Designing an antibody Fv against Kitasatospora SsgA

The binder covered a patch of beta strands and loops on the sporulation and cell division protein SsgA from Kitasatospora. This surface offered aromatic side chains, several arginines, and the exposed backbone of loops containing glycine and alanine. Nothing was tested at the bench: all structures and effects on binding were model predictions.

Target sequence: MRTCVERHLPVHVFGAAGGRRVMILDYRPFDPYAVRLAFPHAAVTWTVARDLLTAGLAGPAGDGTVRIRPWPNGRIRLAFRGADGTRATVLAPTSALAEFLAATHTLVPRAPNPATRPSPPTRPRSSPPPRT

Starting design: VH: QVQLVQSGAEVKKPGASVKVSCKASGYTFTSYQINWVRQATGQGLEWMGWMYPRDGNTGYAQKFQGRVTMTRNTSISTAYMELSSLRSEDTAVYYCARLPILDDDDDDDGEGVWGQGTTVTVSS VL: QSVLTQPPSVSAAPGQKVTISCSGSSSNIGSDYVYWYQQLPGTAPKLLIYSNSNRPSGIPDRFSGSKSGTSATLGITGLQTGDEADYYCGTLVLNDDIIYVFGGGTKLTVL

Predicted complex (target, then binder):
Amino acid sequence: MRTCVERHLPVHVFGAAGGRRVMILDYRPFDPYAVRLAFPHAAVTWTVARDLLTAGLAGPAGDGTVRIRPWPNGRIRLAFRGADGTRATVLAPTSALAEFLAATHTLVPRAPNPATRPSPPTRPRSSPPPRT
Amino acid sequence: QVQLVQSGAEVKKPGASVKVSCKASGYTFTSYQINWVRQATGQGLEWMGWMYPRDGNTGYAQKFQGRVTMTRNTSISTAYMELSSLRSEDTAVYYCARLPILDDDDDDDGEGVWGQGTTVTVSS
Amino acid sequence: QSVLTQPPSVSAAPGQKVTISCSGSSSNIGSDYVYWYQQLPGTAPKLLIYSNSNRPSGIPDRFSGSKSGTSATLGITGLQTGDEADYYCGTLVLNDDIIYVFGGGTKLTVL
């Protein structure tokens, strides 16, 4: 297996477990269409389509559970809606997310066929802290 | 219809505490932050802090750190703000509000809704 | 002392236009969306403009907002006596904490 890509981003979280936090981006080449977004402070991990994150850099993308869009002053907005009605909104540095996605595309290029893109994954239940 | 309904006016002596309530209706109370803002007579708006009802997490303005406590009771959809060690300069109208922190979709028209205000008078 | 500076008062006759300024810095207005609130006498504030220039449902289009650099402007055309109120700008400040700040307020008198 090729090397995983991992980045630690400083973020601001609104709503559930709000405050200045760290979001960990984790990409594993053997699961090439998904990115794990981990929030150690809340012990939660989301699995999100890589193509959804990529689309969100250019304009509003997603619906239902996960939405992503550009935000002013070099930030990207990620909105999460849990099945229990929990809401969290995350403001992350756009440049750091874009650099992460570029690194993942160097390992595994983007698939050209949209019909094979995975649907956005459901939010996992509580998980252990991300690996360090 | 999103509503925030606050408890009635309070008269307190210096050194006492006050606890103002804010009952929410018309939306999922645990899903949105509640902010507290006060306004002394003839003065501007002063943000005091936010509280997230699902987990009780808070962020307070530095001016009020150590004197303010924001809590909730989710079973009755009610937020609370308690201010201790009251002084005459704490005389104000206290508001709860859903401030527009997120420019989200149009699913919920509750952002920008304020309670009616609670007058707190601190006098000797 | 307010982080966001507004003129203390403005006035104009019915039917006229007025603008209300809100001056800040690169750390607030320069970095985040600006919101405007109307407070009619004896009432709670009401959201008037969100995200620099958008109107909530029910706010007439004679109210407008704009932002340039570290300043924001609320415009009101076709002034009515019912517009006599205090007007506040507000914005987020995102640093070590998440905080909200308001301008000092502007009293609009309609003469």
């Amino acid at each position: 297996m090729r090397t995983c890509v991992e980045r630690h981003l400083p973020v601001h979280v609104f709503g559930a477990a709000g405050g200045r936090r760290v979001m960990i981006l984790d990409y594993r080449p053997f699961d090439p269409y998904a990115v794990r977004l981990a929030f150690p402070h809340a012990a939660v991990t989301w699995t999100v389509a890589r193509d959804l994150l990529t689309a969100g850099l250019a304009g509003p993308a997603g619906d239902g559970t996960v939405r992503i869009r550009p935000w002013p002053n070099g930030r990207i907005r990620l909105a999460f809606r849990g099945a229990d009605g929990t809401r969290a909104t995350v403001l992350a540095p756009t440049s750091a997310l874009a650099e992460f996605l570029a690194a993942t595309h160097t390992l595994v290029p983007r698939a050209p066929n949209p019909a094979t893109r995975p649907s956005p994954p459901t939010r996992p239940r509580s998980s252990p802290p991300p690996r360090t | 219809q999103v509503q925030l309904v606050q408890s009635g006016a309070e008269v307190k002596k210096p050194g006492a505490s006050v606890k103002v309530s804010c009952k929410a209706s018309g939306y999922t109370f645990t899903s949105y932050q509640i902010n507290w803002v006060r306004q002394a007579t003839g003065q501007g708006l002063e943000w005091m802090g936010w509280m997230y009802p699902r987990d009780g997490n808070t962020g307070y303005a530095q001016k009020f750190q150590g004197r303010v406590t924001m809590t909730r009771n989710t079973s009755i959809s009610t937020a609370y703000m308690e201010l201790s060690s009251l002084r005459s300069e704490d005389t104000a109208v206290y508001y709860c509000a859903r401030l527009p922190i997120l420019d989200d979709d149009d699913d919920d028209d509750g952002e920008g809704v304020w309670g009616q205000g609670t007058t707190v008078t601190v006098s000797s | 002392q307010s982080v966001l500076t507004q003129p203390p008062s403005v006035s104009a006759a019915p039917g006229q236009k007025v603008t209300i300024s809100c001056s800040g810095s690169s750390s607030n207005i320069g970095s985040d969306y600006v919101y405007w609130y109307q407070q009619l006498p004896g009432t709670a504030p009401k959201l008037l403009i969100y995200s620099n220039s958008n109107r909530p449902s029910g706010i007439p289009d004679r109210f407008s907002g704009s932002k340039s650099g570290t300043s924001a402007t609320l415009g009101i055309t076709g002034l009515q006596t019912g517009d006599e109120a205090d007007y506040y700008c507000g914005t987020l400040v995102l640093n070590d904490d998440i905080i909200y700040v308001f301008g000092g307020g502007t009293k609009l008198t309609v003469l």

Numbering is sequential along each chain. Binder residues are marked VH or VL, and unmarked residues belong to the target. The starting design served as the first lead.

1. The first mutant combined VH Y52F and VH N57R in CDR-H2. The tyrosine had rested against G15 and A16 and hydrogen-bonded to the R87 backbone, while the asparagine bonded to the G18 backbone. The mutant scored far below the starting design. The model could not place it reliably, but removing the hydroxyl and lengthening the asparagine may have spoiled a close fit to the target's loops.

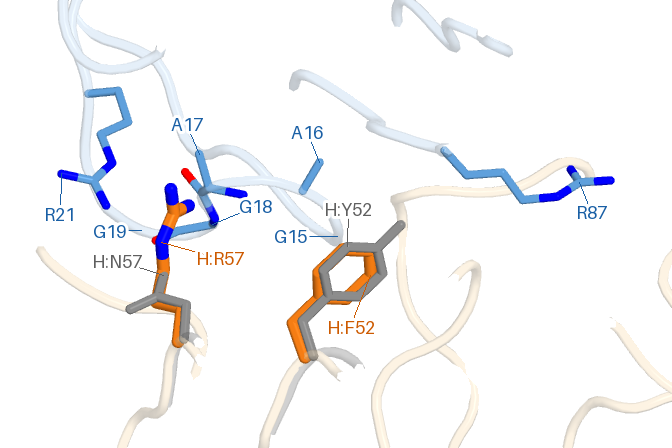
VH Y52F and VH N57R are overlaid on the earlier pose near G15, A16, G18 and R87, with old side chains gray, new ones orange and target residues blue. Only one of the repeated predictions is pictured each time, with dashes for its possible hydrogen bonds; a bond that most other predictions lack is treated as absent in the text.

2. Next came VH S31Y in CDR-H1 and VL N95D in CDR-L3. The serine had touched R87 and bonded to the G85 backbone, and the asparagine's backbone had bonded to H12. Predicted binding was essentially unchanged, and the current lead stayed. The tyrosine lay against G85 and R87, while the aspartate only grazed H12 and R20. New packing may have offset the lost hydrogen bonds.

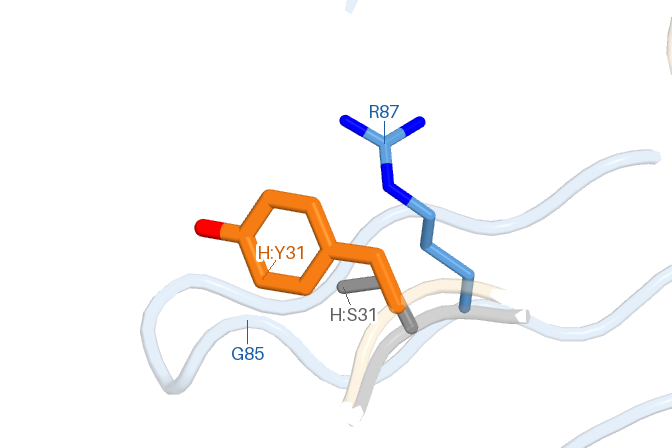
VH S31Y is shown beside G85 and R87.

3. VH D55S replaced a CDR-H2 aspartate bonded to the A17 backbone, and VL I98L altered a CDR-L3 residue nestled against H12, F14 and G19. By the model, this mutant was much less likely to bind. No dependable pose emerged. Serine may have been too short for the hydrogen bond, or leucine's different branching may have fitted poorly.

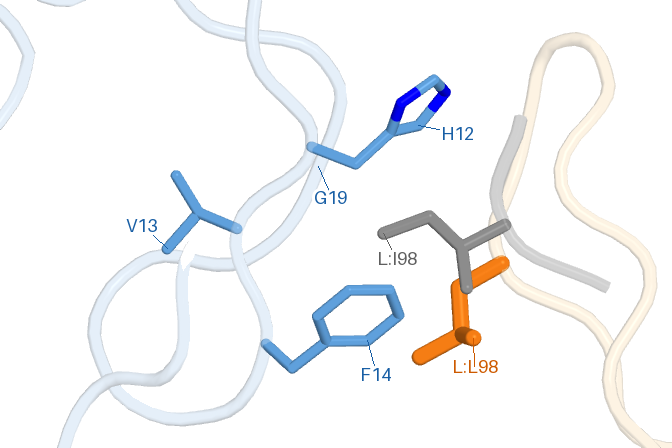
VL I98L appears with H12, V13, F14 and G19.

4. VH S31E and VH Q33A changed the CDR-H1 serine beside G85 and R87 and a glutamine that scarcely reached G15. The modelled interface improved greatly, making this the current lead. The glutamate formed salt bridges with R81 and R87, and both the alanine and VH W50 now met F14, although VL D32 lost its bridge to R75. Charge pairing and extra room near the aromatic ring could each have helped; neither mutation was tested alone.

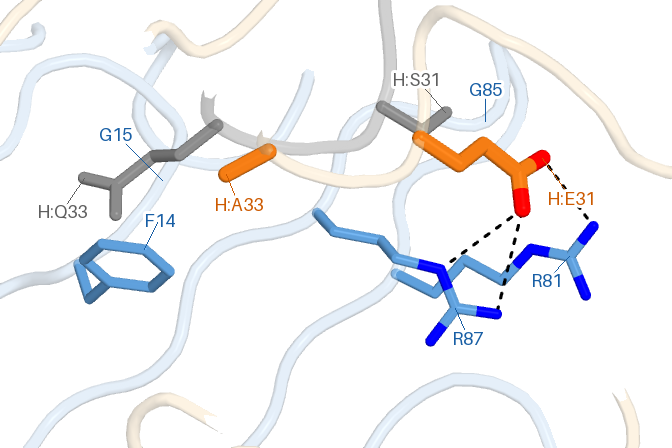
VH S31E and VH Q33A are shown with F14, G15, R81, G85 and R87.

5. VH E31S removed the charge paired with R81 and R87, while VH R54Y replaced a CDR-H2 arginine hydrogen-bonded to T86 and the D84 backbone. The pair was computed to be unfavorable. The serine now made a backbone bond with A16, and the tyrosine leaned on A17. These contacts apparently did not make up for letting go of the loop from D84 to R87.

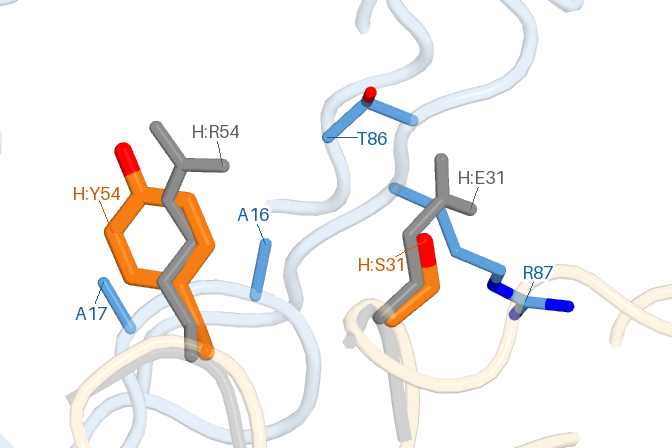
VH E31S and VH R54Y appear near A16, A17, T86 and R87, with the old binder overlaid on the new pose.

6. VH R54S and VH D55Y changed neighbors: the arginine at D84 and T86, and the aspartate at A17 and T132. This mutant scored far below the current lead. The serine just brushed T86, and the tyrosine settled against A16. Losing the original backbone hydrogen bonds probably outweighed the contacts gained elsewhere.

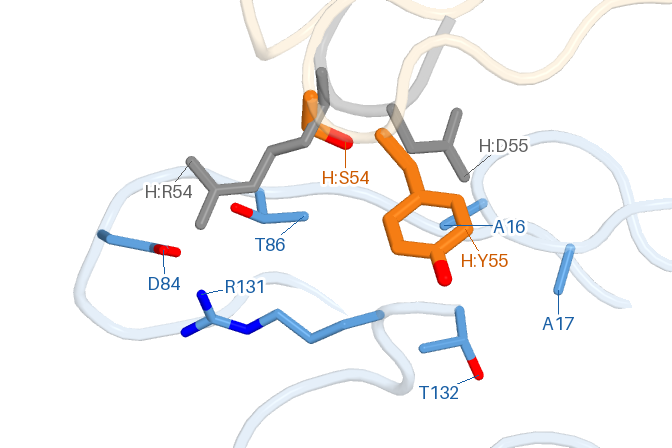
VH R54S and VH D55Y are drawn with A16, A17, D84, T86 and T132.

7. In CDR-L3, VL N95G was paired with VL I99L. The asparagine had bonded to H12 through its backbone, and the isoleucine had no lasting target contact. The mutations were computed to be favorable and joined VH E31 and VH A33 in the current lead. Glycine kept the H12 bond, and leucine stayed clear of the target. Elsewhere, VH D107 gained salt bridges to R67 and R77, and the VH L102 backbone bonded to R77. The local contacts did not explain the gain, though the loops may have settled differently.

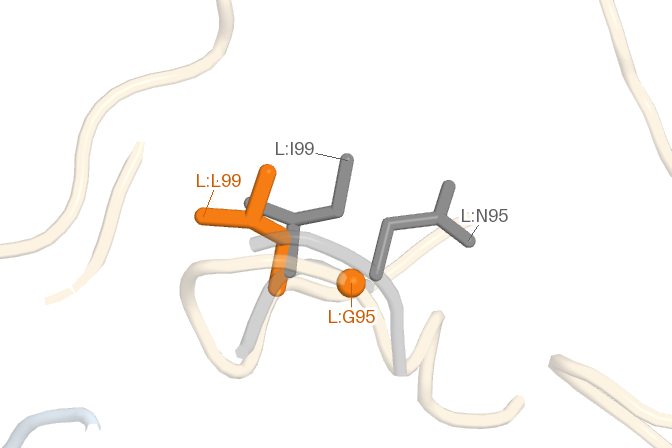
VL N95G and VL I99L are shown with no target residue close enough to draw.

8. The next mutant carried VH E31S and VH A33E. In the current lead, the glutamate lay against G85 and R87, now without its salt bridges, and the alanine touched F14. The modelled interface deteriorated sharply. The new serine and glutamate bonded to the backbones of G85 and G15, respectively, but the pose shifted and VH D107 lost its bridges. A larger, charged residue beside F14 may have displaced the binder.

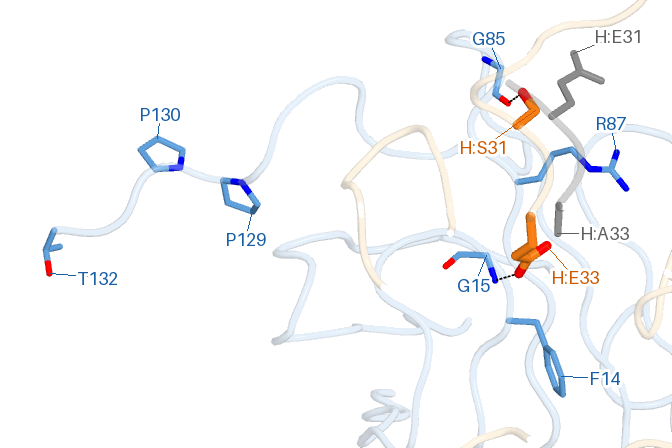
VH E31S and VH A33E appear with F14, G15, G85 and R87.

9. VL G95Y and VL D96W put aromatic rings in place of the glycine bonded to H12 and the aspartate paired with R20. The model judged binding far less likely and found no trustworthy arrangement. Crowding in CDR-L3 and loss of the negative charge were both plausible causes.

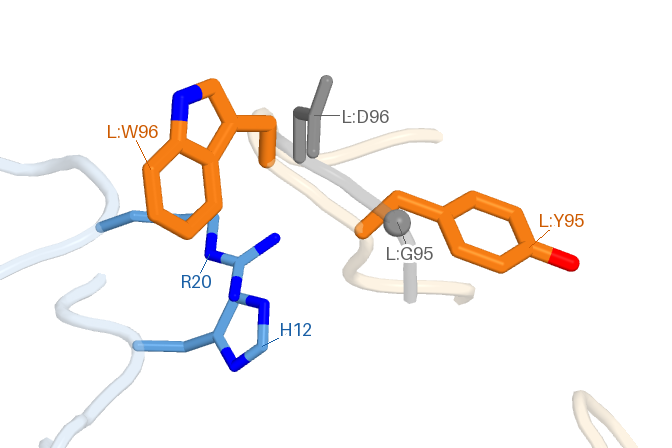
VL G95Y and VL D96W are overlaid on the earlier pose beside H12 and R20.

10. VH T28R changed a CDR-H1 residue with no persistent contact, and VH N57Q lengthened the side chain bonded to the G18 backbone. Together they were computed to be strongly unfavorable. The binder docked differently, with glutamine touching G19 and bonding to the R20 backbone, while the arginine found no stable partner. The amide's reach may have mattered, as may the added positive charge near an arginine-rich target.

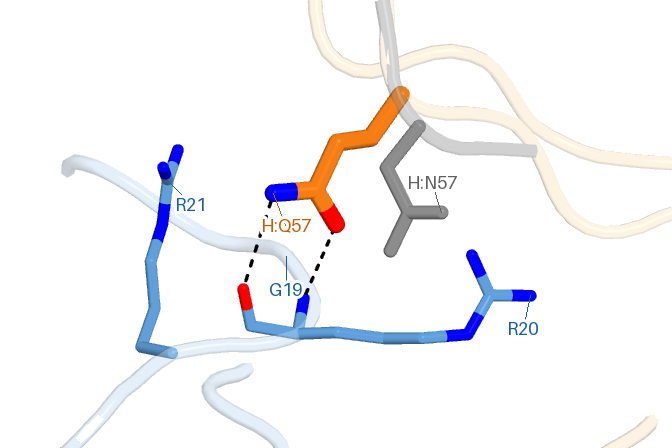
VH N57Q appears near G19, R20 and R21, with the old binder overlaid on the new pose.

11. VH Y52F and VH D55S altered the side chains bonded to the backbones of R87 and A17, respectively. The mutant scored far below the current lead, and its placement was uncertain. Each mutation had also fared badly with another partner, suggesting, without isolating either, that the hydroxyl and carboxylate helped position CDR-H2.

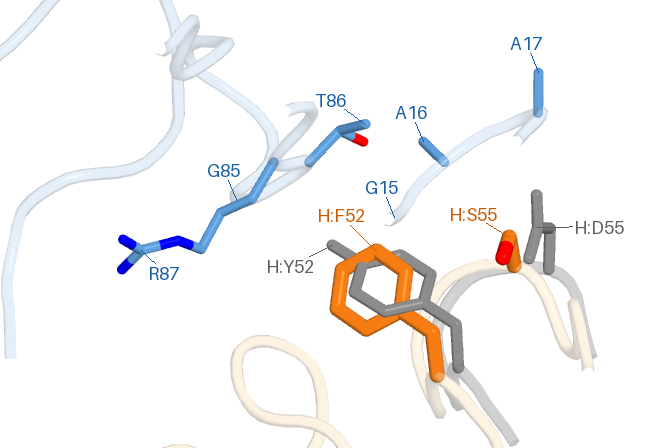
VH Y52F and VH D55S are overlaid on the earlier pose near G15, A16, A17 and R87.

12. VH N57L removed the amide bonded to G18. With it, VH L102G removed a CDR-H3 side chain lying against W71, T89 and L91, at a position whose backbone bonded to R77. The modelled interface deteriorated severely. In a different pose, the new leucine met R69 and W71, and the glycine hardly reached R75. Losing a polar anchor along with hydrophobic packing probably let the binder reorient.

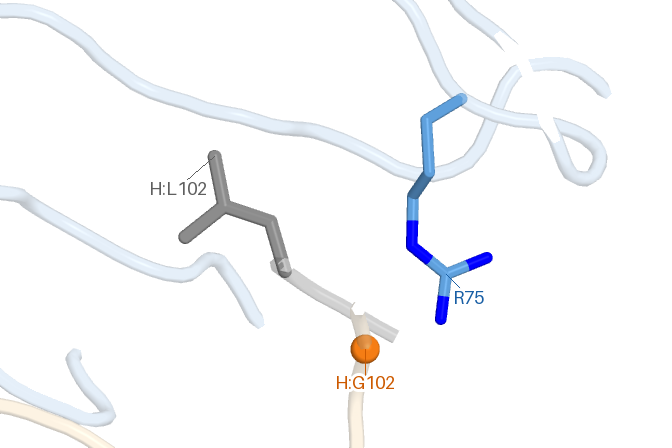
VH L102G appears near R75, with the old binder overlaid on the new pose.

13. VH R54H and VL D96W replaced the arginine bonded to the D84 backbone and the aspartate paired with R20. By the model, binding became much less likely. Without a reliable structure the cause stayed unclear, although histidine lacks arginine's reach and tryptophan cannot form a salt bridge.

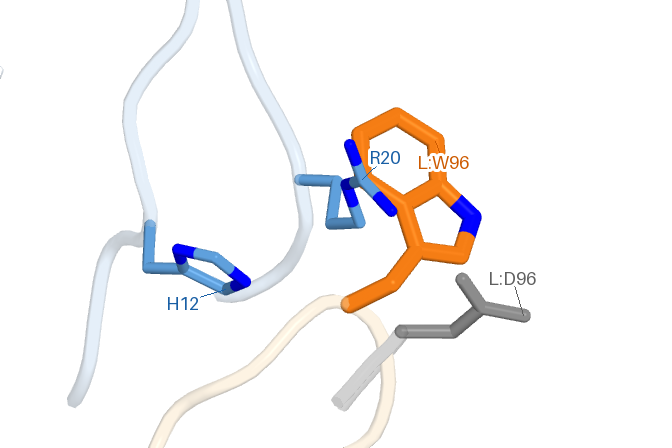
VL D96W is overlaid on the earlier pose beside H12 and R20.

14. VH D109E extended a CDR-H3 residue with no regular target partner, and VL S31D replaced a CDR-L1 serine bonded to R75 and, through its backbone, to W71. The result scored far below the current lead. The glutamate still made no lasting contact, and the aspartate bonded to R75 through its backbone instead of pairing charges. VH D104 lost its bridge to R69, and VH D107 those to R67 and R77, so either mutation may have disturbed the acidic loop.

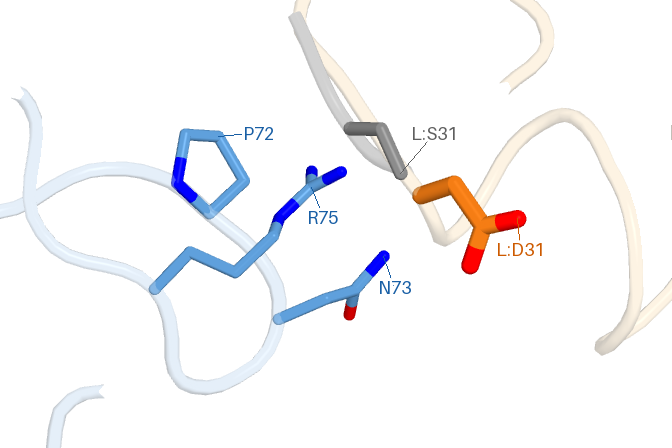
VL S31D is shown with P72, N73 and R75.

The best design overall was mutant 7, carrying VH S31E, VH Q33A, VL N95G and VL I99L. It scored far above the start, with a confidently predicted interface.

Final design: VH: QVQLVQSGAEVKKPGASVKVSCKASGYTFTEYAINWVRQATGQGLEWMGWMYPRDGNTGYAQKFQGRVTMTRNTSISTAYMELSSLRSEDTAVYYCARLPILDDDDDDDGEGVWGQGTTVTVSS VL: QSVLTQPPSVSAAPGQKVTISCSGSSSNIGSDYVYWYQQLPGTAPKLLIYSNSNRPSGIPDRFSGSKSGTSATLGITGLQTGDEADYYCGTLVLGDDILYVFGGGTKLTVL

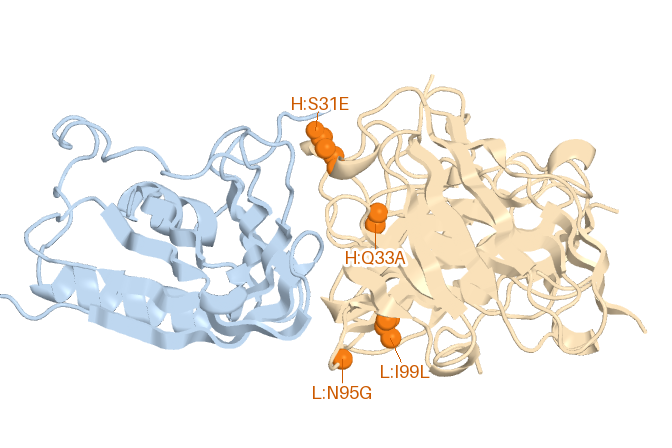
The whole final complex is shown with the target pale blue, the binder pale orange and side chains that differ from the start as orange spheres.

Against this target, the predictions favored acidic side chains facing the arginines: VH D104 and VH D107 around R67, R69 and R77, and VL D96 at R20. They favored nonpolar cover for F14, from small VH A33 together with VH W50, VH I101 and VL I98, and for W71 and L91 from VH L102. In CDR-H2, they favored keeping VH Y52, VH R54, VH D55 and VH N57, whose polar groups reached the target's loop backbones. VH E31 beside R87 and compact VL G95 beside H12 also belonged to the preferred design, though paired mutations left individual contributions uncertain. The changes to avoid, by the model, were altering the reach or polarity of those CDR-H2 side chains, placing charge beside F14, stripping hydrophobic packing from CDR-H3, and crowding H12 and R20 with aromatic rings. Even an added acid, as at VL S31 near R75, did not guarantee a predicted gain.